# Fitting a nanobody to a strand and a helix of a UTRA domain

The surface this nanobody covers, on a UTRA domain-containing protein from Enterobacteriaceae, consists mainly of a β-strand and a short helix. The strand offers backbone hydrogen bonds, the helix carries glutamates, and both contribute hydrophobic side chains. All structures and binding outcomes here come from computation, not measurement.

Target sequence: QTLAPLIAVTPSTELYRITGWGALEGHKVFYHETYINLEVAPGFIEQLENHSFSSVWEKCYQKETVVKKLIFKPVRMPGDISKYLGGSAGMPAILIEKHRADQQGNIVQIDIEYWRF

Starting nanobody: DVQLVESGGGLVNPGGSLRLSCAASGRRHHMWTNGWFRQAPGKEREFVVAILKWVGRLDAVSLEGRFTISRDNAKNTVYLQINSLRPEDTAVYYCASTISDKRRDFNTVTGATYWGQGTLVTVSS

Co-folded model of the target and the binder:
Amino acid sequence: QTLAPLIAVTPSTELYRITGWGALEGHKVFYHETYINLEVAPGFIEQLENHSFSSVWEKCYQKETVVKKLIFKPVRMPGDISKYLGGSAGMPAILIEKHRADQQGNIVQIDIEYWRF
Amino acid sequence: DVQLVESGGGLVNPGGSLRLSCAASGRRHHMWTNGWFRQAPGKEREFVVAILKWVGRLDAVSLEGRFTISRDNAKNTVYLQINSLRPEDTAVYYCASTISDKRRDFNTVTGATYWGQGTLVTVSS
């Protein structure tokens, strides 16, 4: 839950969270939270009009990135998220946590995703 | 030609909740990024939360998810729900929006084009 120490920033750096959902064939299938240090990526929010979260670093910041840490685990969907997706509270879900690093090993993006089965 | 008018501010106790409204006059407001900023006494105006034109919602992690934005396109109105109010939330709250794709991050004051006049929220002990 405390993600600030994982992103290579000073203690005073403000972190921002982008939340949303994705759909497949008209059905909401996942909820996401994406954490960004906007001090190292000025204009990042603007670039999302034309670039995906995965492509924006290379296309707009000349940073080749890799997923440094990837965690999958089965969980029960938190109630507010399950209602948001149109499902039952506590339904089965897969939690995915991704840590994206630049070429210097600095974490630039963290994604927390809840996918319904 | 776009006017934003906030309402709903007032005096509340710590731990309480408050819902602010921002009524917009103008065409195509629902196609823009909308958000809320605040300015505490003696501090600079700071970003709170936004609904982004092309993606979901943006908020500052330090605010601990206590601020929720929603939009009612039929009423051309944006709302800010503030929960678990603390004395440090005392501020003038401003509704903001942008009309263009000039591509500044909405989390900054310069990223907004239109501003309301503000509504005061006071949290006392």
């Amino acid at each position: 839950q405390t993600l600030a120490p994982l992103i290579a920033v000073t203690p005073s750096t403000e972190l921002y969270r982008i939340t949303g959902w994705g759909a497949l064939e008209g059905h909401k299938v996942f909820y996401h939270e994406t954490y960004i240090n906007l001090e190292v990526a000025p204009g990042f929010i603007e670039q999302l009009e034309n670039h995906s979260f995965s492509s924006v670093w290379e296309k707009c910041y000349q940073k080749e990135t890799v997923v440094k840490k990837l965690i999958f685990k089965p969980v029960r969907m938190p109630g507010d998220i399950s209602k948001y997706l149109g499902g039952s509270a506590g339904m089965p879900a897969i939690l995915i946590e991704k840590h994206r690093a630049d070429q210097q090993g600095n974490i630039v993006q963290i994604d927390i995703e809840y996918w319904r089965f | 030609d776009v006017q934003l008018v906030e309402s709903g501010g007032g005096l509340v106790n710590p731990g309480g909740s408050l819902r602010l409204s921002c009524a917009a006059s103008g065409r195509r407001h629902h196609m823009w990024t909308n958000g809320w900023f605040r300015q505490a006494p003696g501090k600079e105006r700071e970003f709170v939360v936004a609904i982004l034109k092309w993606v979901g919602r943006l908020d500052a992690v330090s605010l601990e998810g206590r601020f929720t934005i929603s939009r009612d396109n039929a009423k051309n109105t944006v709302y800010l729900q503030i929960n678990s109010l603390r004395p440090e939330d005392t501020a003038v709250y401003y509704c903001a929006s942008t009309i263009s794709d000039k591509r500044r991050d909405f989390n900054t004051v310069t990223g907004a084009t239109y501003w309301g006049q503000g509504t005061l929220v006071t949290v006392s002990s």

Numbering runs sequentially along each chain, without an antibody scheme, and residues belong to the binder unless marked as the target's. At the start, R57, D59 and V61, in CDR2 and the adjoining framework, pair backbone to backbone with target T19, R17 and L15. L52, W54 and V55 lie against the helix, target I45 to N50, while CDR3 reaches the loop before it. Each candidate is built from, and compared with, the best design so far, called the parent sequence.

## The rim and the helix face

The first candidate, W32Y in CDR1 with R104E in CDR3, is predicted to diminish binding sharply. Neither side chain at 32 holds a stable contact, and position 104 only grazes target E46 before and after. Repulsion between the glutamates is one possible cause. Elsewhere, N107 loses its hydrogen bond and packing with target Y16.

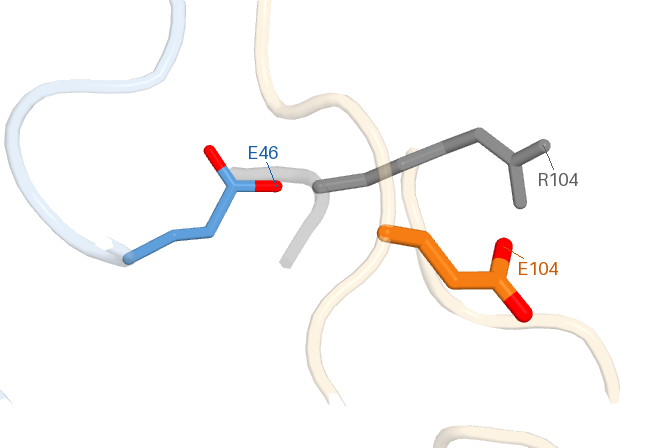
R104E beside target E46, with the old side chain in gray, the new one in orange and the target in blue. Dashes in these pictures mark polar contacts in a single prediction; the discussion ignores those that don't recur across predictions.

With D59N, D101E and R104Y, predicted affinity is much lower. The candidate cannot be placed reliably on the target, so its contacts are unknown. In the parent sequence, D101 and R104 merely brush target E46, whereas D59 forms a salt bridge with target R17. Losing that charge pair is a plausible contributor.

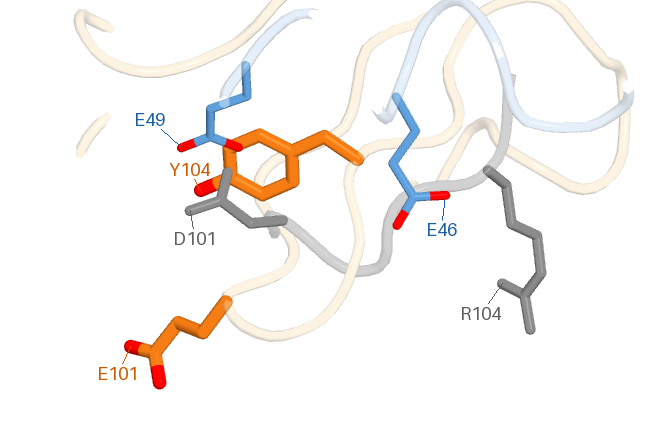
R104Y and D101E near target E46 and E49, with the candidate laid onto the parent's pose.

Combining L52Y, W54N and D105N is predicted to boost binding. Y52 keeps leucine's contact with target I45 and adds packing and a hydrogen bond with target E46. N54 trades tryptophan's broad helix contact for a hydrogen bond to target E49. Where D105 bonded to the backbone of target G43, F44 and I45, N105 retains the first bond and rests on target P42. L58 also gains contact with target L38.

Tyrosine seems suited to this partly oily, partly polar surface, though the credit cannot be divided. All three substitutions enter the parent sequence.

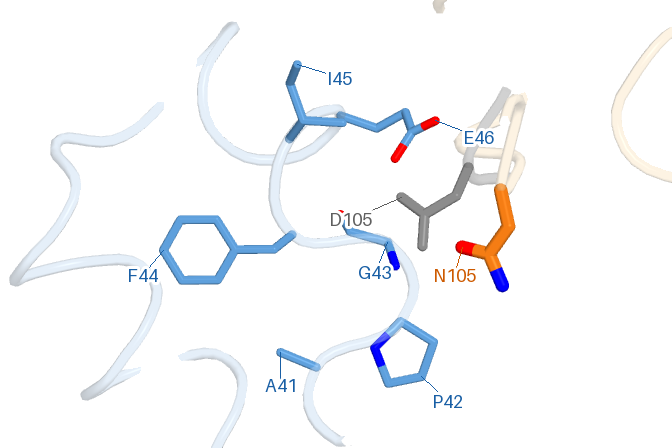
D105N beside the target segment from A41 to E46.

## CDR2 and its CDR3 neighbors

N54S with V55G is predicted to be strongly deleterious. N54's hydrogen bond to target E49 disappears, along with V55's packing against target I45, L48 and E49. The smaller replacements only skim target W21 and Y84, and Y52 lets go of target E46. Less hydrophobic bulk and more flexibility may loosen the whole turn.

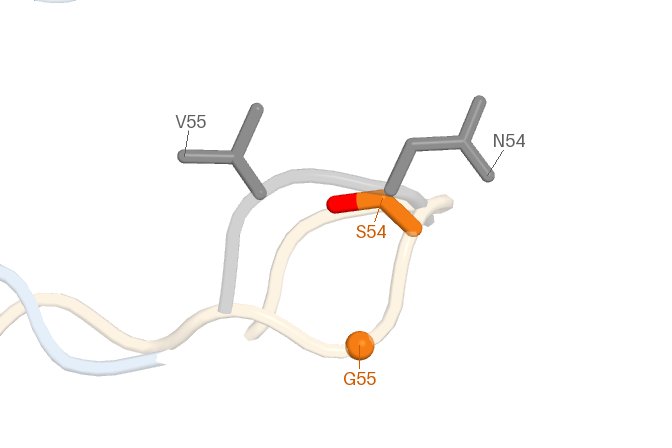
V55G and N54S, with the parent binder laid onto the candidate's pose.

Further along CDR2, R57L and D59Y give a far lower predicted affinity. Both positions keep their backbone bonds to the strand, but L57 lacks arginine's hydrogen bond to target Y84, and Y59 lies against target R17 and T19 without a salt bridge. E64 picks up a salt bridge to target R17, apparently without making up the difference.

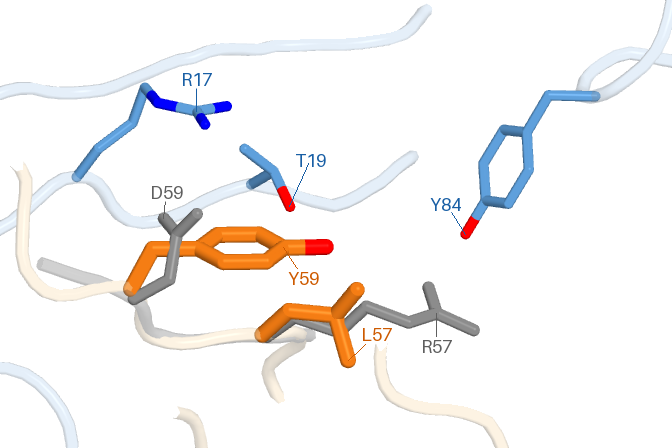
D59Y and R57L with target R17, T19 and Y84.

Y52R together with N105T is predicted to diminish binding greatly. R52 forms a salt bridge with target E49 but gives up the packing on target I45 and the hydrogen bond to target E46, while N54 loses its own bond. T105 leaves target P42 and G43, bonding through its backbone to target E46. A new charge pair need not repay the contacts it replaces.

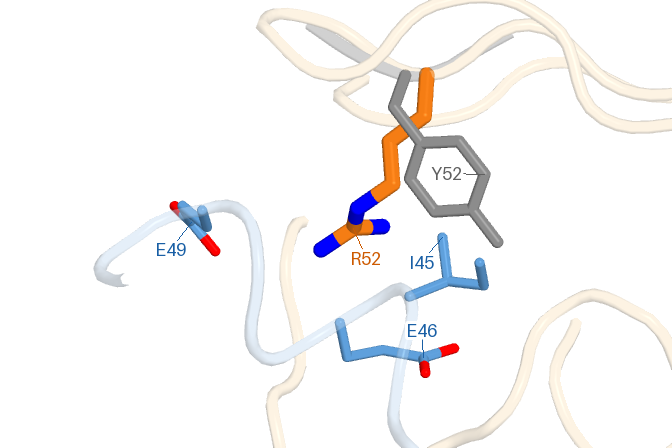
Y52R with target I45, E46 and E49.

For L58M, D59W and R104W, the prediction is strongly deleterious. No dependable binding geometry emerges, so only the old contacts offer clues. L58 nestles against target Y16, L38 and I45, D59 pairs with target R17, and R104 is peripheral. Disturbing the hydrophobic fit and the adjacent salt bridge together may undermine the strand pairing.

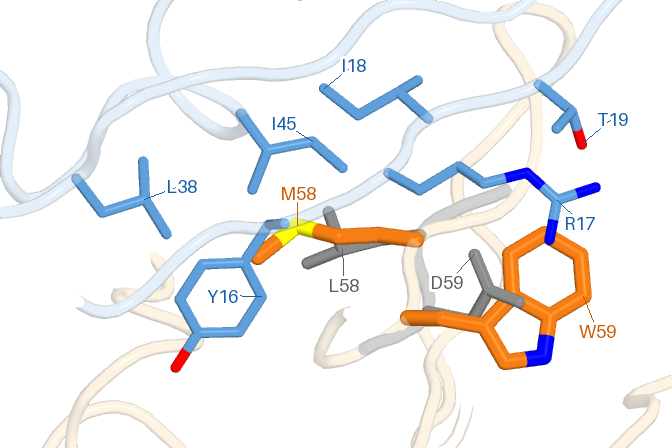
L58M and D59W with target Y16, R17, I18, T19, L38 and I45.

Predicted affinity is much lower with V55G and R103G. G55 has no lasting contact where valine met the helix, and G103 loses arginine's hydrogen bond to the backbone of target E46. Y52 and N54 shed their hydrogen bonds too, although K53 gains a salt bridge to target E49. Both V55G candidates suggest that valine supports the turn, but neither tests it alone.

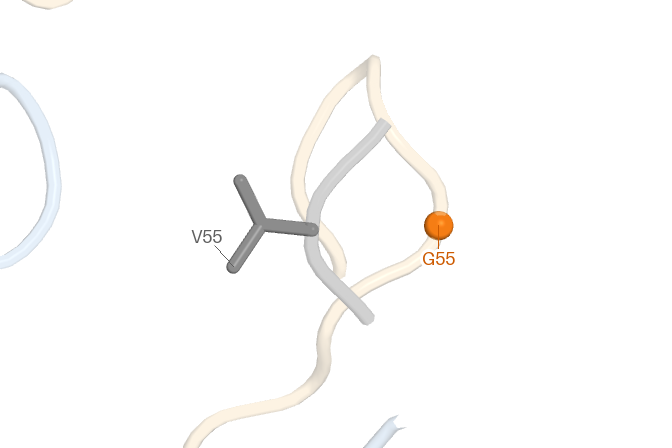
V55G, with the parent binder superimposed on the candidate's pose.

## Along the strand and toward the helix

The pairing of W32Y and R57T is predicted to be beneficial. Position 32 still has no stable contact. T57 keeps the backbone bond to target T19 but drops arginine's bond to target Y84, and N54 loses its bond to target E49. These contacts do not explain the gain, though threonine's preference for β-strands might contribute. Both substitutions are carried forward.

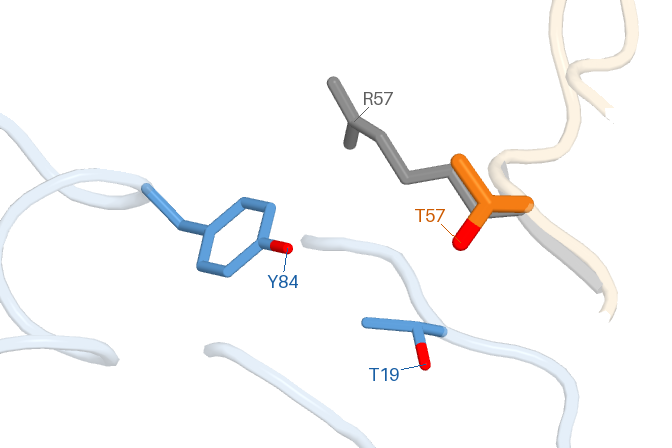
R57T with target T19 and Y84.

With K53R and G56L in CDR2, predicted affinity is higher. R53 makes a salt bridge with target E49, which lysine hardly reached. G56 only brushed target T19 and G20, whereas L56 settles against target I18, I45 and L48, and V55 moves from the helix to target W21. Covering this hydrophobic patch and pairing the charge could each help. The parent sequence takes on both substitutions.

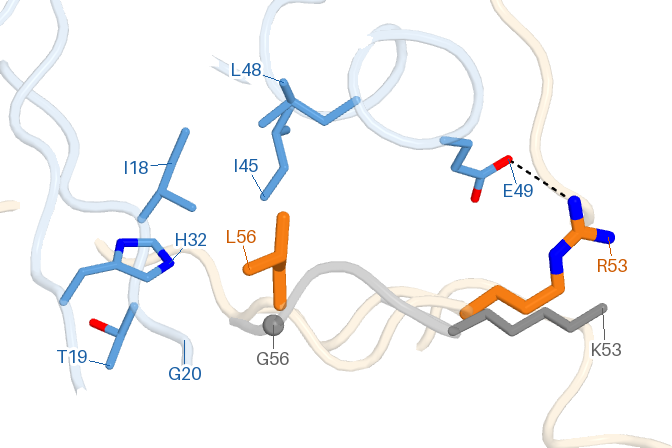
G56L and K53R among target residues including I18, I45, L48 and E49.

L56Y, D59Y and F106H are predicted to diminish binding substantially. Y56 retains leucine's partners and extends to target H32 and F53, but Y59 forfeits the salt bridge with target R17. In CDR3, H106 lacks the bond that F106's backbone made to target E46. A60 also comes away from target E14 and Y16, so wider contact at one position coincides with losses elsewhere.

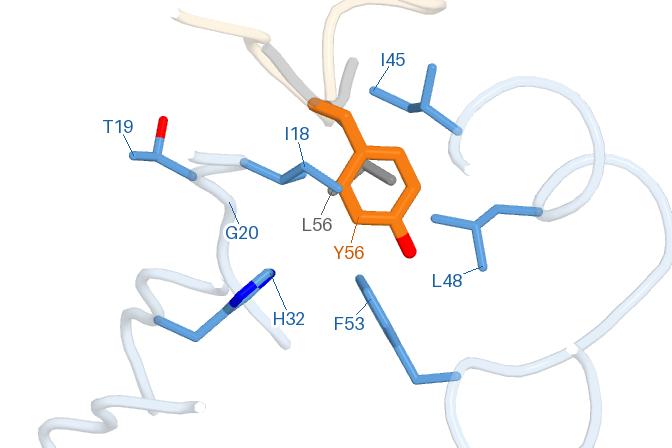
L56Y among target residues including I18, H32, I45, L48 and F53.

## The helix glutamates and the patch around target Y16

Introducing Y52L and R53N is predicted to be deleterious. L52 still touches target I45 but no longer engages target E46, and neutral N53 loses the salt bridge to target E49. L56 also slips off target I45. The result is consistent with the helix glutamates favoring polar or positive partners long enough to reach them.

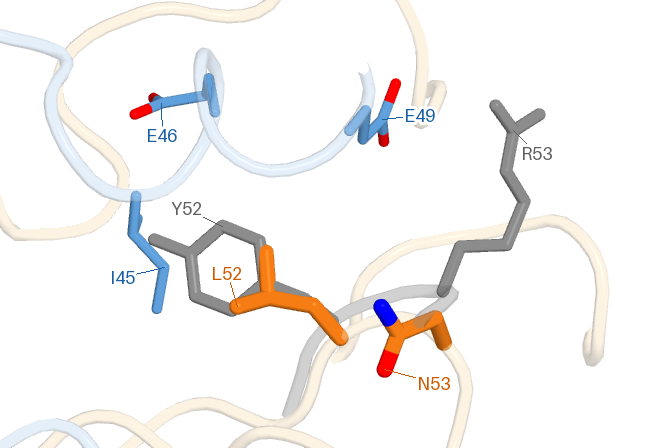
Y52L and R53N with target I45, E46 and E49.

In CDR3, F106L with N107D lowers predicted affinity. L106 loses the backbone bond to target E46. N107 hydrogen-bonded to target Y16 and lay against it and target L38, whereas D107 holds no stable contact, perhaps because a charge is costly in such nonpolar surroundings. N105's bond to target G43 goes as well.

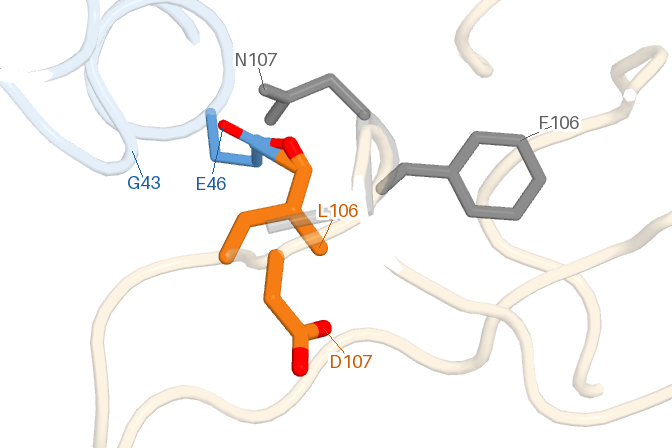
N107D and F106L near target G43 and E46, with the parent binder laid onto the candidate's pose.

The candidate carrying L58V, D59E and S100Y has a far lower predicted affinity. The shorter V58 keeps target Y16 and I45 but misses target L38, and Y100 loses serine's hydrogen bond to target E49. L56 parts from the helix, and N105 loses its bond to target G43. E59 preserves the backbone bond and salt bridge with target R17, so keeping that charge is not enough in itself.

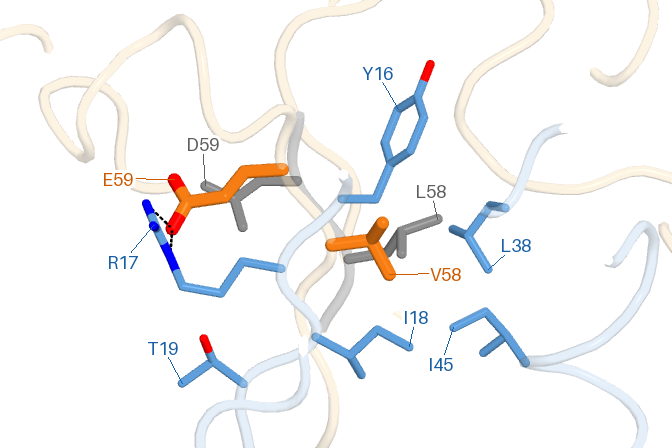
L58V and D59E with target Y16, R17, I18, T19, L38 and I45.

## The CDR2 turn and the flanks of the helix

V55A plus L56G is predicted to be highly deleterious. A55 leaves target W21 and bonds through its backbone to target Y84, while G56 gives up the packing on target I18, I45 and L48. The binder shifts, gaining hydrogen bonds to target T19 and W21 but breaking Y52's contact with target E46. The hydrophobic turn probably helps hold the binder in position.

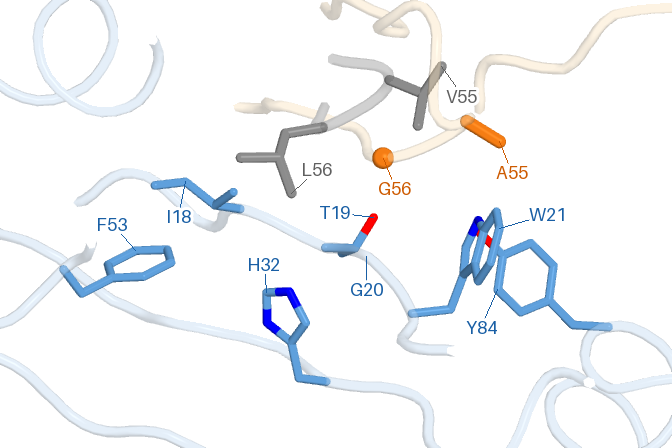
L56G and V55A near target residues including I18, T19, G20, W21 and Y84.

Together, N54Y and T57S are predicted to diminish binding markedly. Y54 packs against target L48 and E49, which asparagine only skimmed, and bonds to the backbone of target I45. S57 keeps the backbone bond to target T19. The contacts leave this drop unexplained; crowding at 54 or serine's weaker strand preference are possibilities.

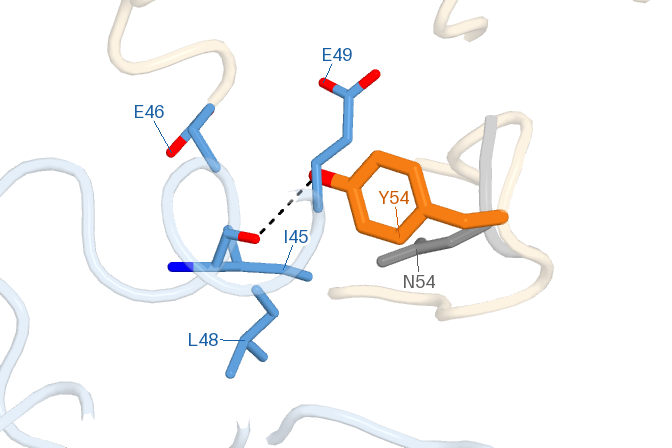
N54Y with target I45, E46, L48 and E49.

Predicted affinity is considerably lower after Y52V and K102Y. Y102 packs against target E46 and Q47, where lysine had only glancing contact with the helix. V52 touches target I45 and E49 but cannot supply tyrosine's hydrogen bond to target E46, and V55 loses target W21. The added CDR3 contact does not appear to offset the changes in CDR2.

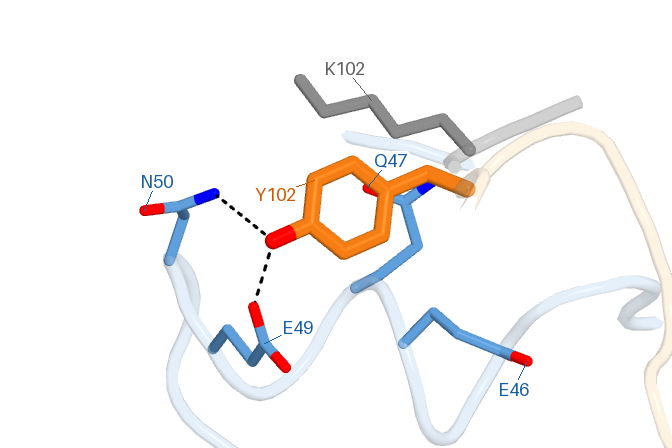
K102Y with target E46, Q47, E49 and N50.

The combination of L58W, N105R and N107M is predicted to be severely deleterious. W58 exchanges target Y16 for target I18, M107 disengages from target Y16 and L38, and R105 leaves target P42 and G43 for a backbone bond to target E46. F106 moves onto the vacated hydrophobic patch, while Y52 switches its hydrogen bond from target E46 to target E49. The larger side chains seem to rearrange the fit.

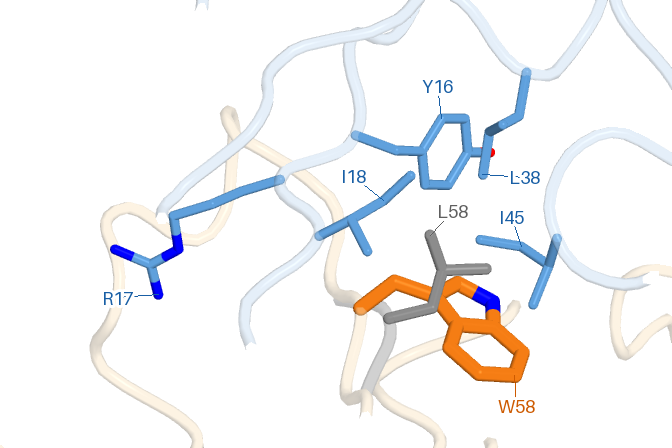
L58W with target Y16, R17, I18, L38 and I45.

## The whole interface

The best design overall is the parent sequence formed by adding K53R and G56L. It differs from the start by W32Y, L52Y, K53R, W54N, G56L, R57T and D105N. Its predicted affinity is much higher than the starting nanobody's, and its interface is modelled with confidence.

Final sequence: DVQLVESGGGLVNPGGSLRLSCAASGRRHHMYTNGWFRQAPGKEREFVVAIYRNVLTLDAVSLEGRFTISRDNAKNTVYLQINSLRPEDTAVYYCASTISDKRRNFNTVTGATYWGQGTLVTVSS

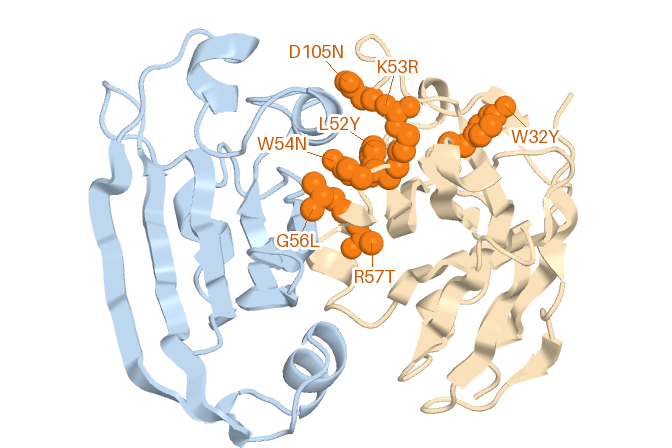
The final complex, with the target in pale blue, the binder in pale orange and side chains that differ from the start as orange spheres.

Because every candidate changes several residues, preferences at single positions remain inferences. Along the strand, the predictions favor backbone pairing through T57, D59 and V61, with aspartate at 59 facing target R17. Beside it, they favor medium-sized aliphatic side chains: V55 on target W21, L56 on target I18, I45 and L48, and L58 on target Y16, L38 and I45.

Around the helix, they favor hydrogen-bond donors and a positive charge, with Y52 spanning target I45 and E46, and R53 and S100 meeting target E49. Neutral amides suit CDR3, where N105 bonds to target G43 and N107 to target Y16.

The predictions argue against shrinking 55 or 56, replacing Y52, L58 or D59, and putting an acid at 104 or 107. They also disfavor candidates that add aromatic bulk at 54, 56, 58 or 59, even when the larger side chain touches more of the target.